User: My target is a bacterial metalloregulator, a transcription factor of the ArsR/SmtB family.

Its sequence is: MKGDAPPGPSCCPAPNTAQDLRPVEGREADEELAALAKAIAHPARVQILRILARKTSCICGDIVDELPLAQSTVSQHLKILKEAGLVRGEVDGPRVCYCIEPAALRRLKALVGGL

The starting nanobody is: QVQLVESGGGSVQAGGSLRLSCAASGNTFFLRMMGWFRQAPGKEREGVAALSTGSGSTYYADSVKGRFTVSLDNAKNTVYLQMNSLKPEDTALYYCAALYYANPDYWGSPEKYRYWGQGTQVTVSA

The predicted pose of the binder on its target:
């Protein structure tokens, strides 16, 4: 049995569960959709999101092992996803732990659905 | 909706310092970028500094690098602009602005920002 990632509420802060009632149409929504789409417009970033979405807990330090990329390249992709709000990350001692941000993913899906 | 209220403006002599504050209220959890802009009389509004709330990355206009520092207090939903070594050319109305999405390539482009404060005046005398 592969070990589950340890249950760790300190790995990433609790996500926001509030409903997002902002419109999905209009100039601001179009700009937001474009920014989110740009953040995912790379196969490596899509794969990072799939890896994080499959896990029921955050990933500390080992996401590089699941990708055929150098650590510096993975870190650049993670920065892009974090800036967009799709991924959360916290420094935990010598490691950085990553989690998907479900509210941002739901926002992206809603914006696409409003097309 | 998001409301932004600036404070901390005033008059100082050249070489002085001021700290601007921008308190954000309302639906602030989803903000991804917060920035400071300024507009001198007869000039276009220009980007001064900005901060990505997701990554913590900061951005500065060349004219203020090394003198100004943008920072965020998440607990107070407040962004600050520490302005040191002020010059008369820093005299302007300073605005806080915010976005619900990341825009690092256009951090200083005022047309990209949706939410704006009313502005706070900074006057630097020779």
């Amino acid at each position: 049995m592969k070990g589950d990632a340890p249950p760790g509420p300190s790995c990433c802060p609790a996500p926001n569960t509030a409903q997002d009632l902002r419109p999905v149409e209009g100039r601001e929504a179009d700009e937001e959709l474009a920014a989110l789409a740009k953040a995912i417009a790379h196969p490596a970033r899509v794969q990072i999101l799939r890896i994080l979405a499959r896990k029921t807990s955050c990933i500390c330090g080992d996401i590089v092992d699941e990708l055929p990329l150098a650590q510096s390249t993975v870190s650049q992709h993670l920065k892009i996803l974090k800036e967009a709000g799709l991924v959360r990350g916290e420094v935990d001692g010598p490691r950085v732990c990553y989690c998907i941000e479900p509210a941002a993913l739901r926002r992206l899906k809603a914006l696409v659905g409003g097309l | 909706q998001v409301q932004l209220v600036e404070s901390g403006g005033g008059s100082v002599q050249a070489g002085g310092s001021l700290r601007l504050s921008c308190a954000a209220s309302g639906n602030t959890f989803f903000l991804r970028m917060m920035g400071w802009f300024r507009q001198a009389p007869g000039k276009e509004r220009e980007g001064v500094a900005a901060l990505s709330t997701g990554s913590g990355s900061t951005y500065y206009a060349d004219s203020v690098k090394g003198r100004f520092t943008v920072s965020l207090d998440n607990a107070k939903n407040t962004v600050y602009l520490q302005m040191n070594s002020l010059k008369p050319e820093d005299t302007a109305l300073y605005y806080c602005a915010a976005l619900y999405y990341a825009n690092p390539d256009y951090w200083g482009s005022p047309e990209k920002y949706r939410y704006w404060g009313q502005g706070t005046q900074v006057t630097v005398s020779a």

What is the site like?

Expert: It combines helices rich in glutamate, including the target's E28, E31, E32 and E83, with a loop stretch from N16 to P23. Numbering is sequential along each chain and follows no antibody scheme. All structures and binding effects here come from computation rather than experiment.

User: With the starting nanobody as the baseline, what does F30->I in CDR1 do?

Expert: It is predicted to be harmless, but brings no gain and is not kept. The starting design has no reliable placement on the target. In this variant I30 rests against the target's R22, with no evident benefit.

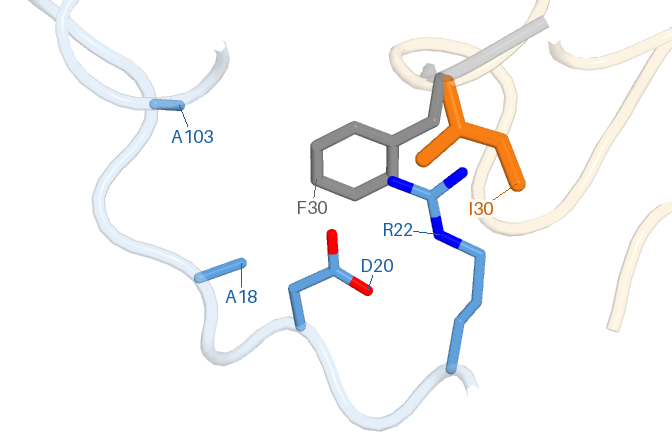
F30->I is shown with the old side chain in gray, the new one in orange, and target residues A18, D20, R22 and A103 in blue. Only one of the repeated predictions is pictured each time, with dashes for its possible hydrogen bonds; the text counts only contacts that most of the models share.

User: What about S55->R in CDR2?

Expert: This substitution is predicted to be harmful. Neither version docks convincingly, so no contacts explain the decline.

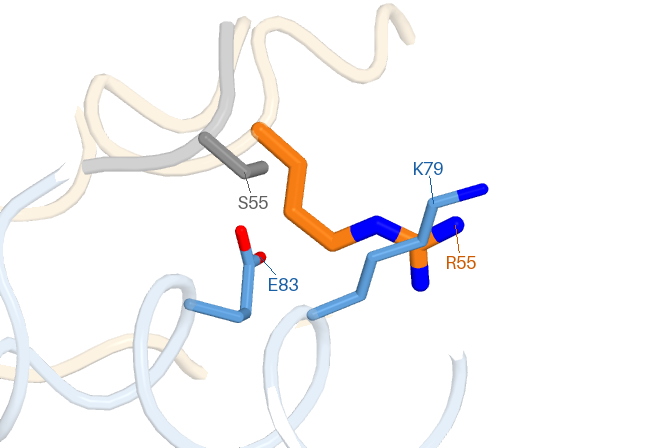
S55->R is shown with the target's K79 and E83.

User: And F30->N?

Expert: A harmful effect is predicted here too. A small polar amide replaces an aromatic ring, but the binding arrangement remains uncertain, and so does the cause.

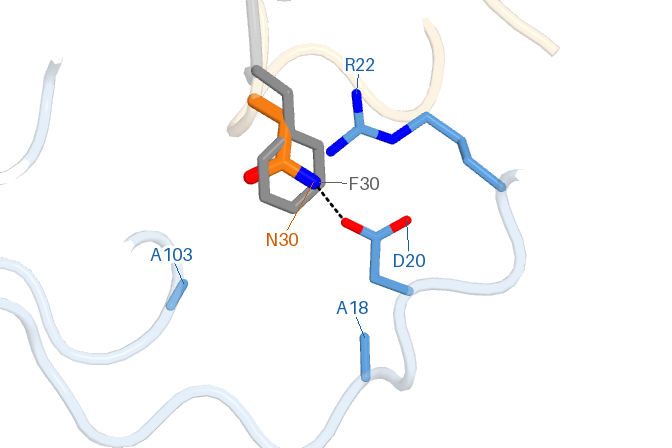
F30->N appears with the target's A18, D20, R22 and A103.

User: How does F30->L fare alongside D105->S in CDR3?

Expert: The pair is predicted to be harmful. It keeps position 30 hydrophobic and removes a negative charge from CDR3. Without a dependable model of the complex or separate variants, neither substitution can be blamed.

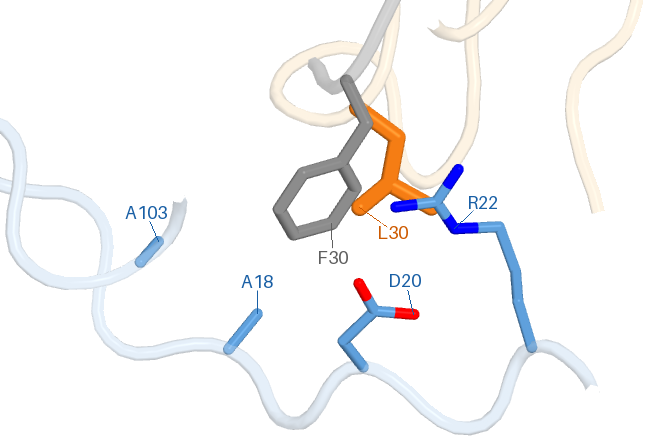
F30->L is drawn with the target's A18, D20, R22 and A103.

User: What does A102->L in CDR3 do?

Expert: It is predicted to be harmless, leaving things about level. The larger hydrophobic side chain does not settle the nanobody onto the target, and the starting design remains the baseline.

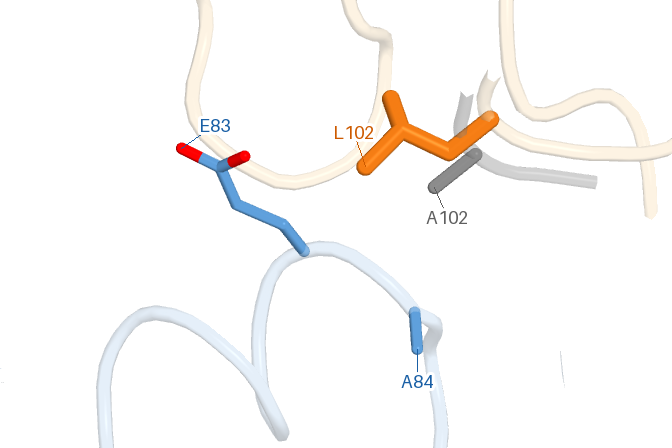
A102->L is shown with the target's E83 and A84.

User: What about S52->T in CDR2 with Y100->W in CDR3?

Expert: Together they are predicted to be very helpful, and both enter the baseline. The nanobody now has a credible placement. T52 lies against the target's E83 and hydrogen-bonds to it. W100 packs against the target's R22, P23, E28 and E32, with hydrogen bonds to E32 and the backbone of E28.

Tryptophan offers a broad ring and an NH donor, which plausibly suit long side chains with acidic tips. Threonine keeps serine's hydroxyl and adds a methyl for packing. This variant does not separate their contributions.

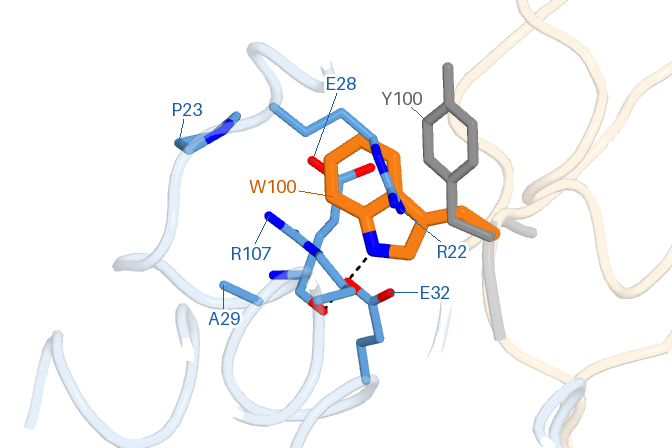
Y100->W appears with the target's R22, P23, E28, A29, E32 and R107.

User: On that baseline, what does G54->R in CDR2 do?

Expert: It is predicted to be harmful. G54 only grazes the target's K82 and E83. Arginine packs against E83, but the nanobody's A102 loses its own contact there. The added bulk may disturb the surrounding fit despite the complementary charge.

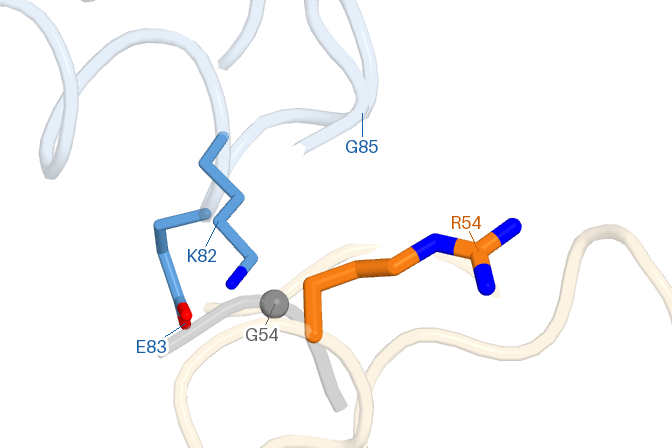
G54->R is drawn with the target's K82, E83 and G85.

User: And N27->D in CDR1 with Y101->D in CDR3?

Expert: This variant is predicted to be very harmful. In the baseline, N27 hydrogen-bonds to the backbone of the target's Q19, while Y101 lies against the target's E28, E31 and E32. With the aspartates, no reliable placement remains. Repulsion between D101 and those glutamates is a likely cause, though D27 may contribute.

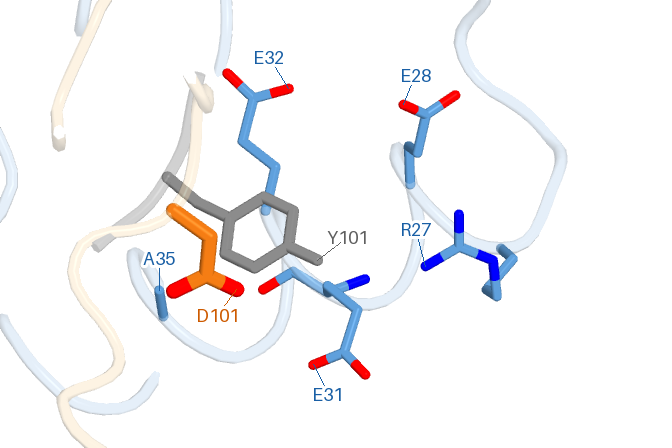
Y101->D is overlaid on the earlier design's pose, with the target's R27, E28, E31, E32 and A35.

User: What happens with S55->D?

Expert: A strongly harmful effect is predicted. S55 touches the target's K79 and hydrogen-bonds to E83 through both backbone and side chain, whereas the variant no longer docks convincingly. Aspartate probably fits poorly because it replaces a hydrogen-bond donor with a negative charge beside E83.

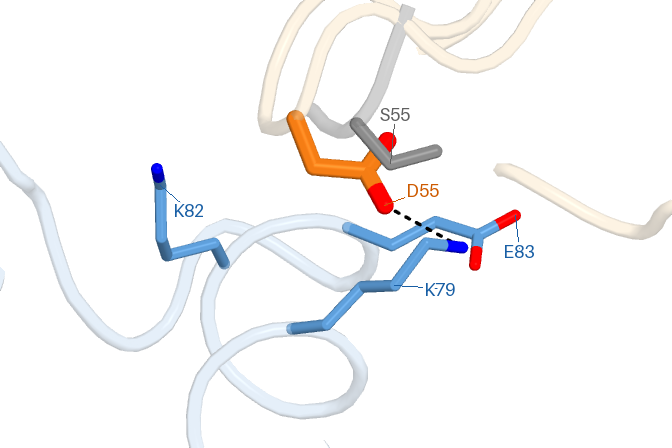
S55->D is shown with the target's K79, K82 and E83.

User: How about Y101->V with R114->N, both in CDR3?

Expert: The pair is predicted to be helpful, and both are carried forward. Where tyrosine meets the target's E28, E31 and E32, valine meets E32 and A35. Position 114 gives up its packing and salt bridge with the target's E28, which asparagine only brushes. Elsewhere, the nanobody's K112 gains a salt bridge with the target's E31, and W100 loses its bond to the E28 backbone.

Compact valine may fit the helix better near the small A35, but the gain belongs to the two substitutions together.

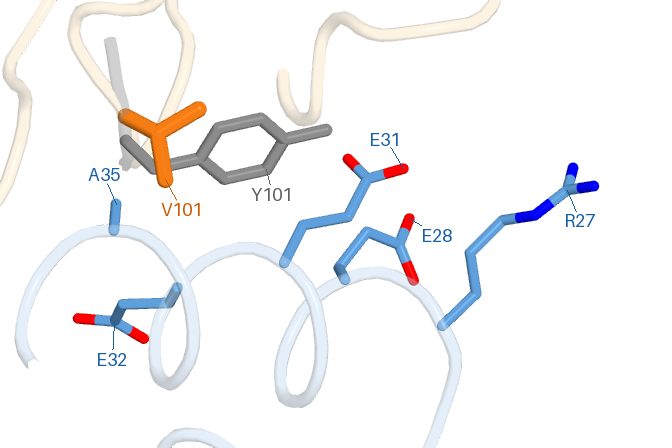
Y101->V appears with the target's R27, E28, E31, E32 and A35.

User: What if W100->Y and N114->R restore those starting residues?

Expert: That is predicted to be harmful. R114 regains its packing and salt bridge with the target's E28, but Y100 keeps only R22, losing P23, E28 and E32. CDR1 also rearranges: F29 trades the target's D20 for E101, F30 gains the target's D20 and A103, and the nanobody's R32 leaves the target's G85. The salt bridge apparently cannot make up for the smaller ring.

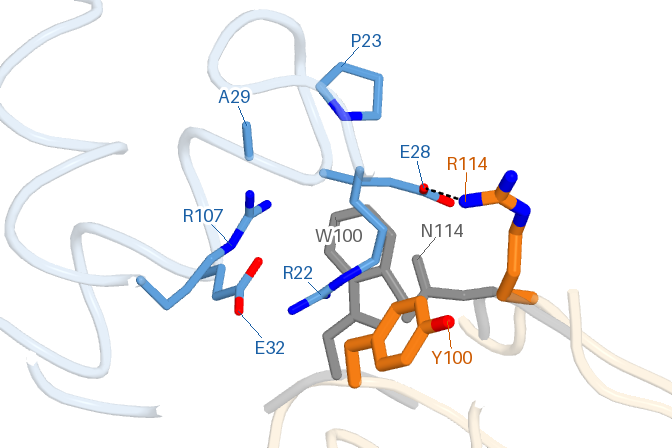
W100->Y and N114->R are drawn with the target's R22, P23, E28, A29, E32 and R107.

User: What do N27->Q and F29->N do in CDR1?

Expert: They are predicted to be harmless, with no real gain, so the baseline stands. Q27 preserves the bond to the backbone of the target's Q19. F29 touches the target's N16, A18 and D20, while N29 reaches only N16. The nanobody's N114 gains a hydrogen bond to the target's E28, which may offset that loss.

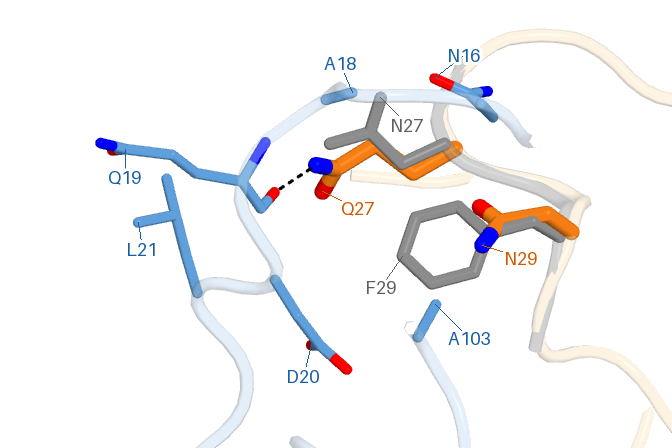
F29->N and N27->Q are shown with the target's N16, A18, Q19, D20, L21 and A103.

User: And T52->K with N114->Y?

Expert: The combination is predicted to be very harmful. The nanobody loses its defined placement, in which T52 packs and hydrogen-bonds with the target's E83 and N114 skims E28. Lysine may be too long for threonine's spot despite its attractive charge, though the bulky tyrosine could also be responsible.

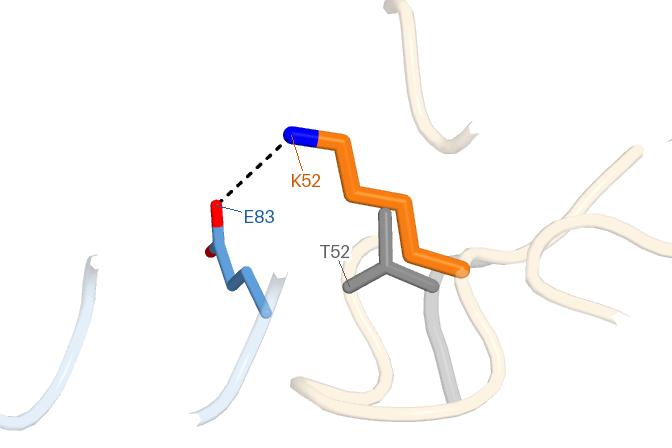
T52->K appears with the target's E83.

User: What about F29->K with S55->Y?

Expert: These are predicted to be strongly harmful. K29 keeps the target's N16 but loses A18 and D20. Y55 packs against the target's K79 and E83 and retains its backbone hydrogen bond, but the side-chain bond to E83 disappears. The variant with N29 tolerates the same loss of packing, so suspicion falls on Y55, although lysine's charge could matter too.

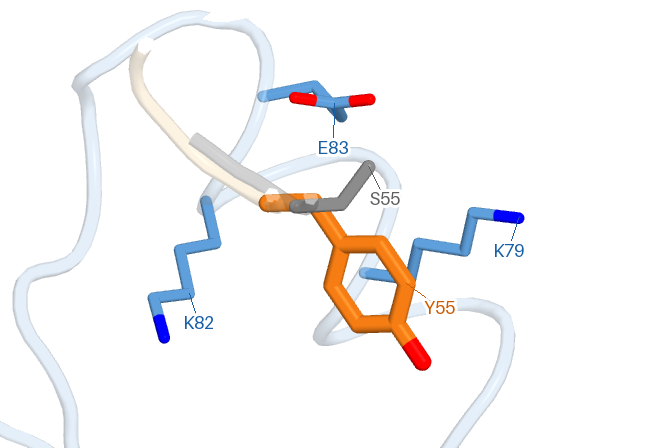
S55->Y is drawn with the target's K79, K82 and E83.

User: What does W100->N do alone?

Expert: It is predicted to be very harmful. Tryptophan spans the target's R22, P23, E28 and E32, whereas asparagine scarcely reaches R22 and E32. The nanobody shifts, and its N27 loses the bond to the backbone of the target's Q19. This suggests that the large ring anchors the wider interface.

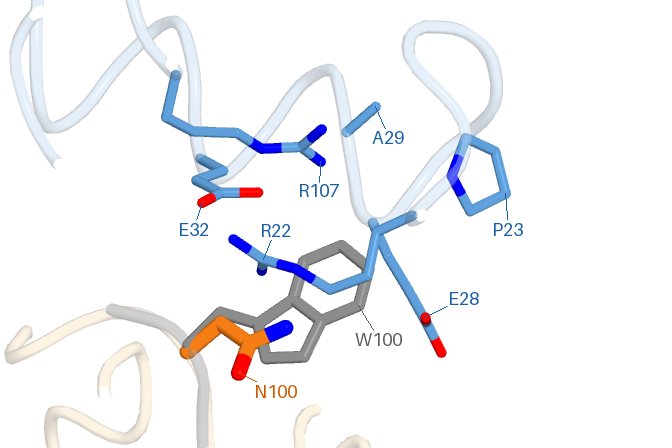
W100->N is shown with the target's R22, P23, E28, A29, E32 and R107.

User: And V101->L?

Expert: The substitution is predicted to be harmful. Packing moves from the target's E32 and A35 to E31 and E32, while the nanobody's N114 gains a hydrogen bond to E28. Like tyrosine, leucine misses A35, which suggests that valine's shorter shape suits this spot better.

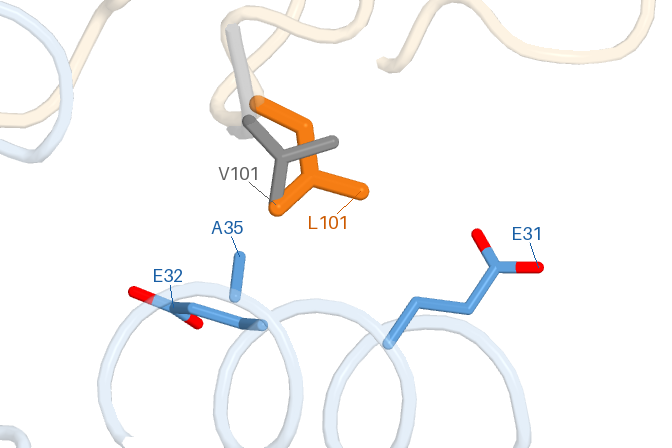
V101->L appears with the target's E31, E32 and A35.

User: What about L99->A in CDR3?

Expert: It is predicted to be helpful and joins the baseline. Neither side chain makes a lasting contact with the target. Elsewhere, N114 gains a hydrogen bond to the target's E28, while the nanobody's A102 and Y106 lose their packing against E83 and E31, respectively. The smaller residue may let CDR3 settle differently, but the contacts do not clearly explain the gain, since the same N114 bond appears in variants that bring no improvement.

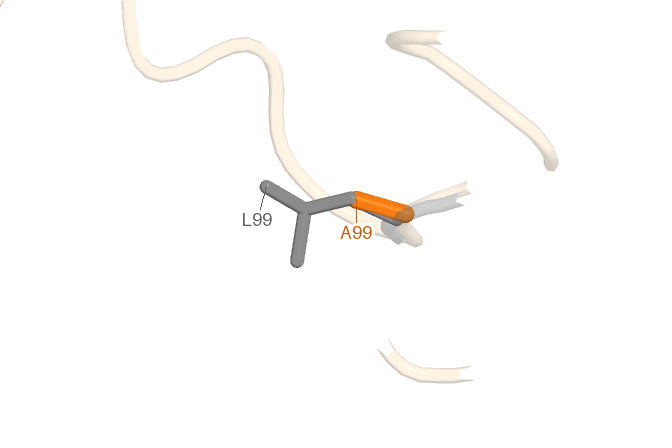
L99->A is shown with no target residue close enough to draw.

User: Which design is best overall?

Expert: The best carries S52->T, L99->A, Y100->W, Y101->V and R114->N. It is predicted to be far better than the start, with moderate confidence in its modelled interface.

Its sequence is: QVQLVESGGGSVQAGGSLRLSCAASGNTFFLRMMGWFRQAPGKEREGVAALTTGSGSTYYADSVKGRFTVSLDNAKNTVYLQMNSLKPEDTALYYCAAAWVANPDYWGSPEKYNYWGQGTQVTVSA

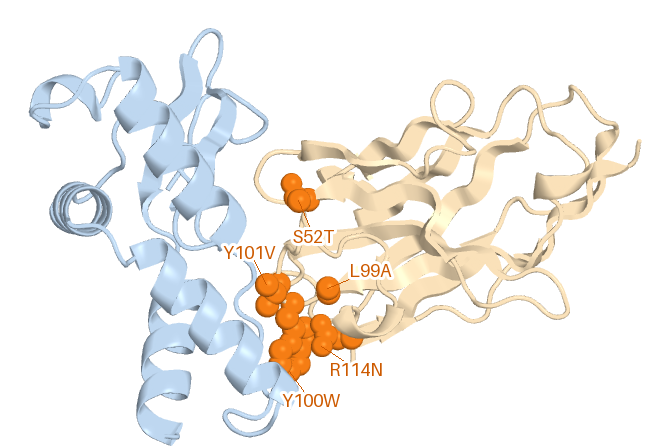
The whole final complex shows the target in pale blue, the nanobody in pale orange, and side chains that differ from the start as orange spheres.

User: So what does this target want from a binder?

Expert: In CDR3, the predictions favor a broad tryptophan at 100 across the target's R22, E28 and E32, and a compact valine at 101 against E32 and A35. Alanine is preferred to leucine at 99, seemingly indirectly. K112 supplies a positive charge for the target's E31, and N114 a hydrogen bond for E28.

In CDR2, they favor small hydroxyl side chains, T52 and S55, bonded to the target's E83. In CDR1, N27 and R32 hydrogen-bond to the target's backbone at Q19 and A84, while F29 covers the target's N16 and D20, and F30 its R22. Positions 27 and 29 tolerate neutral amides.

The predictions argue against shrinking W100, lengthening V101, crowding CDR2 with large side chains, or placing aspartate beside the target's glutamates. Positive charge alone does not appear to be enough on this acidic surface, where the favored side chains are mostly neutral ones that fit closely or donate hydrogen bonds.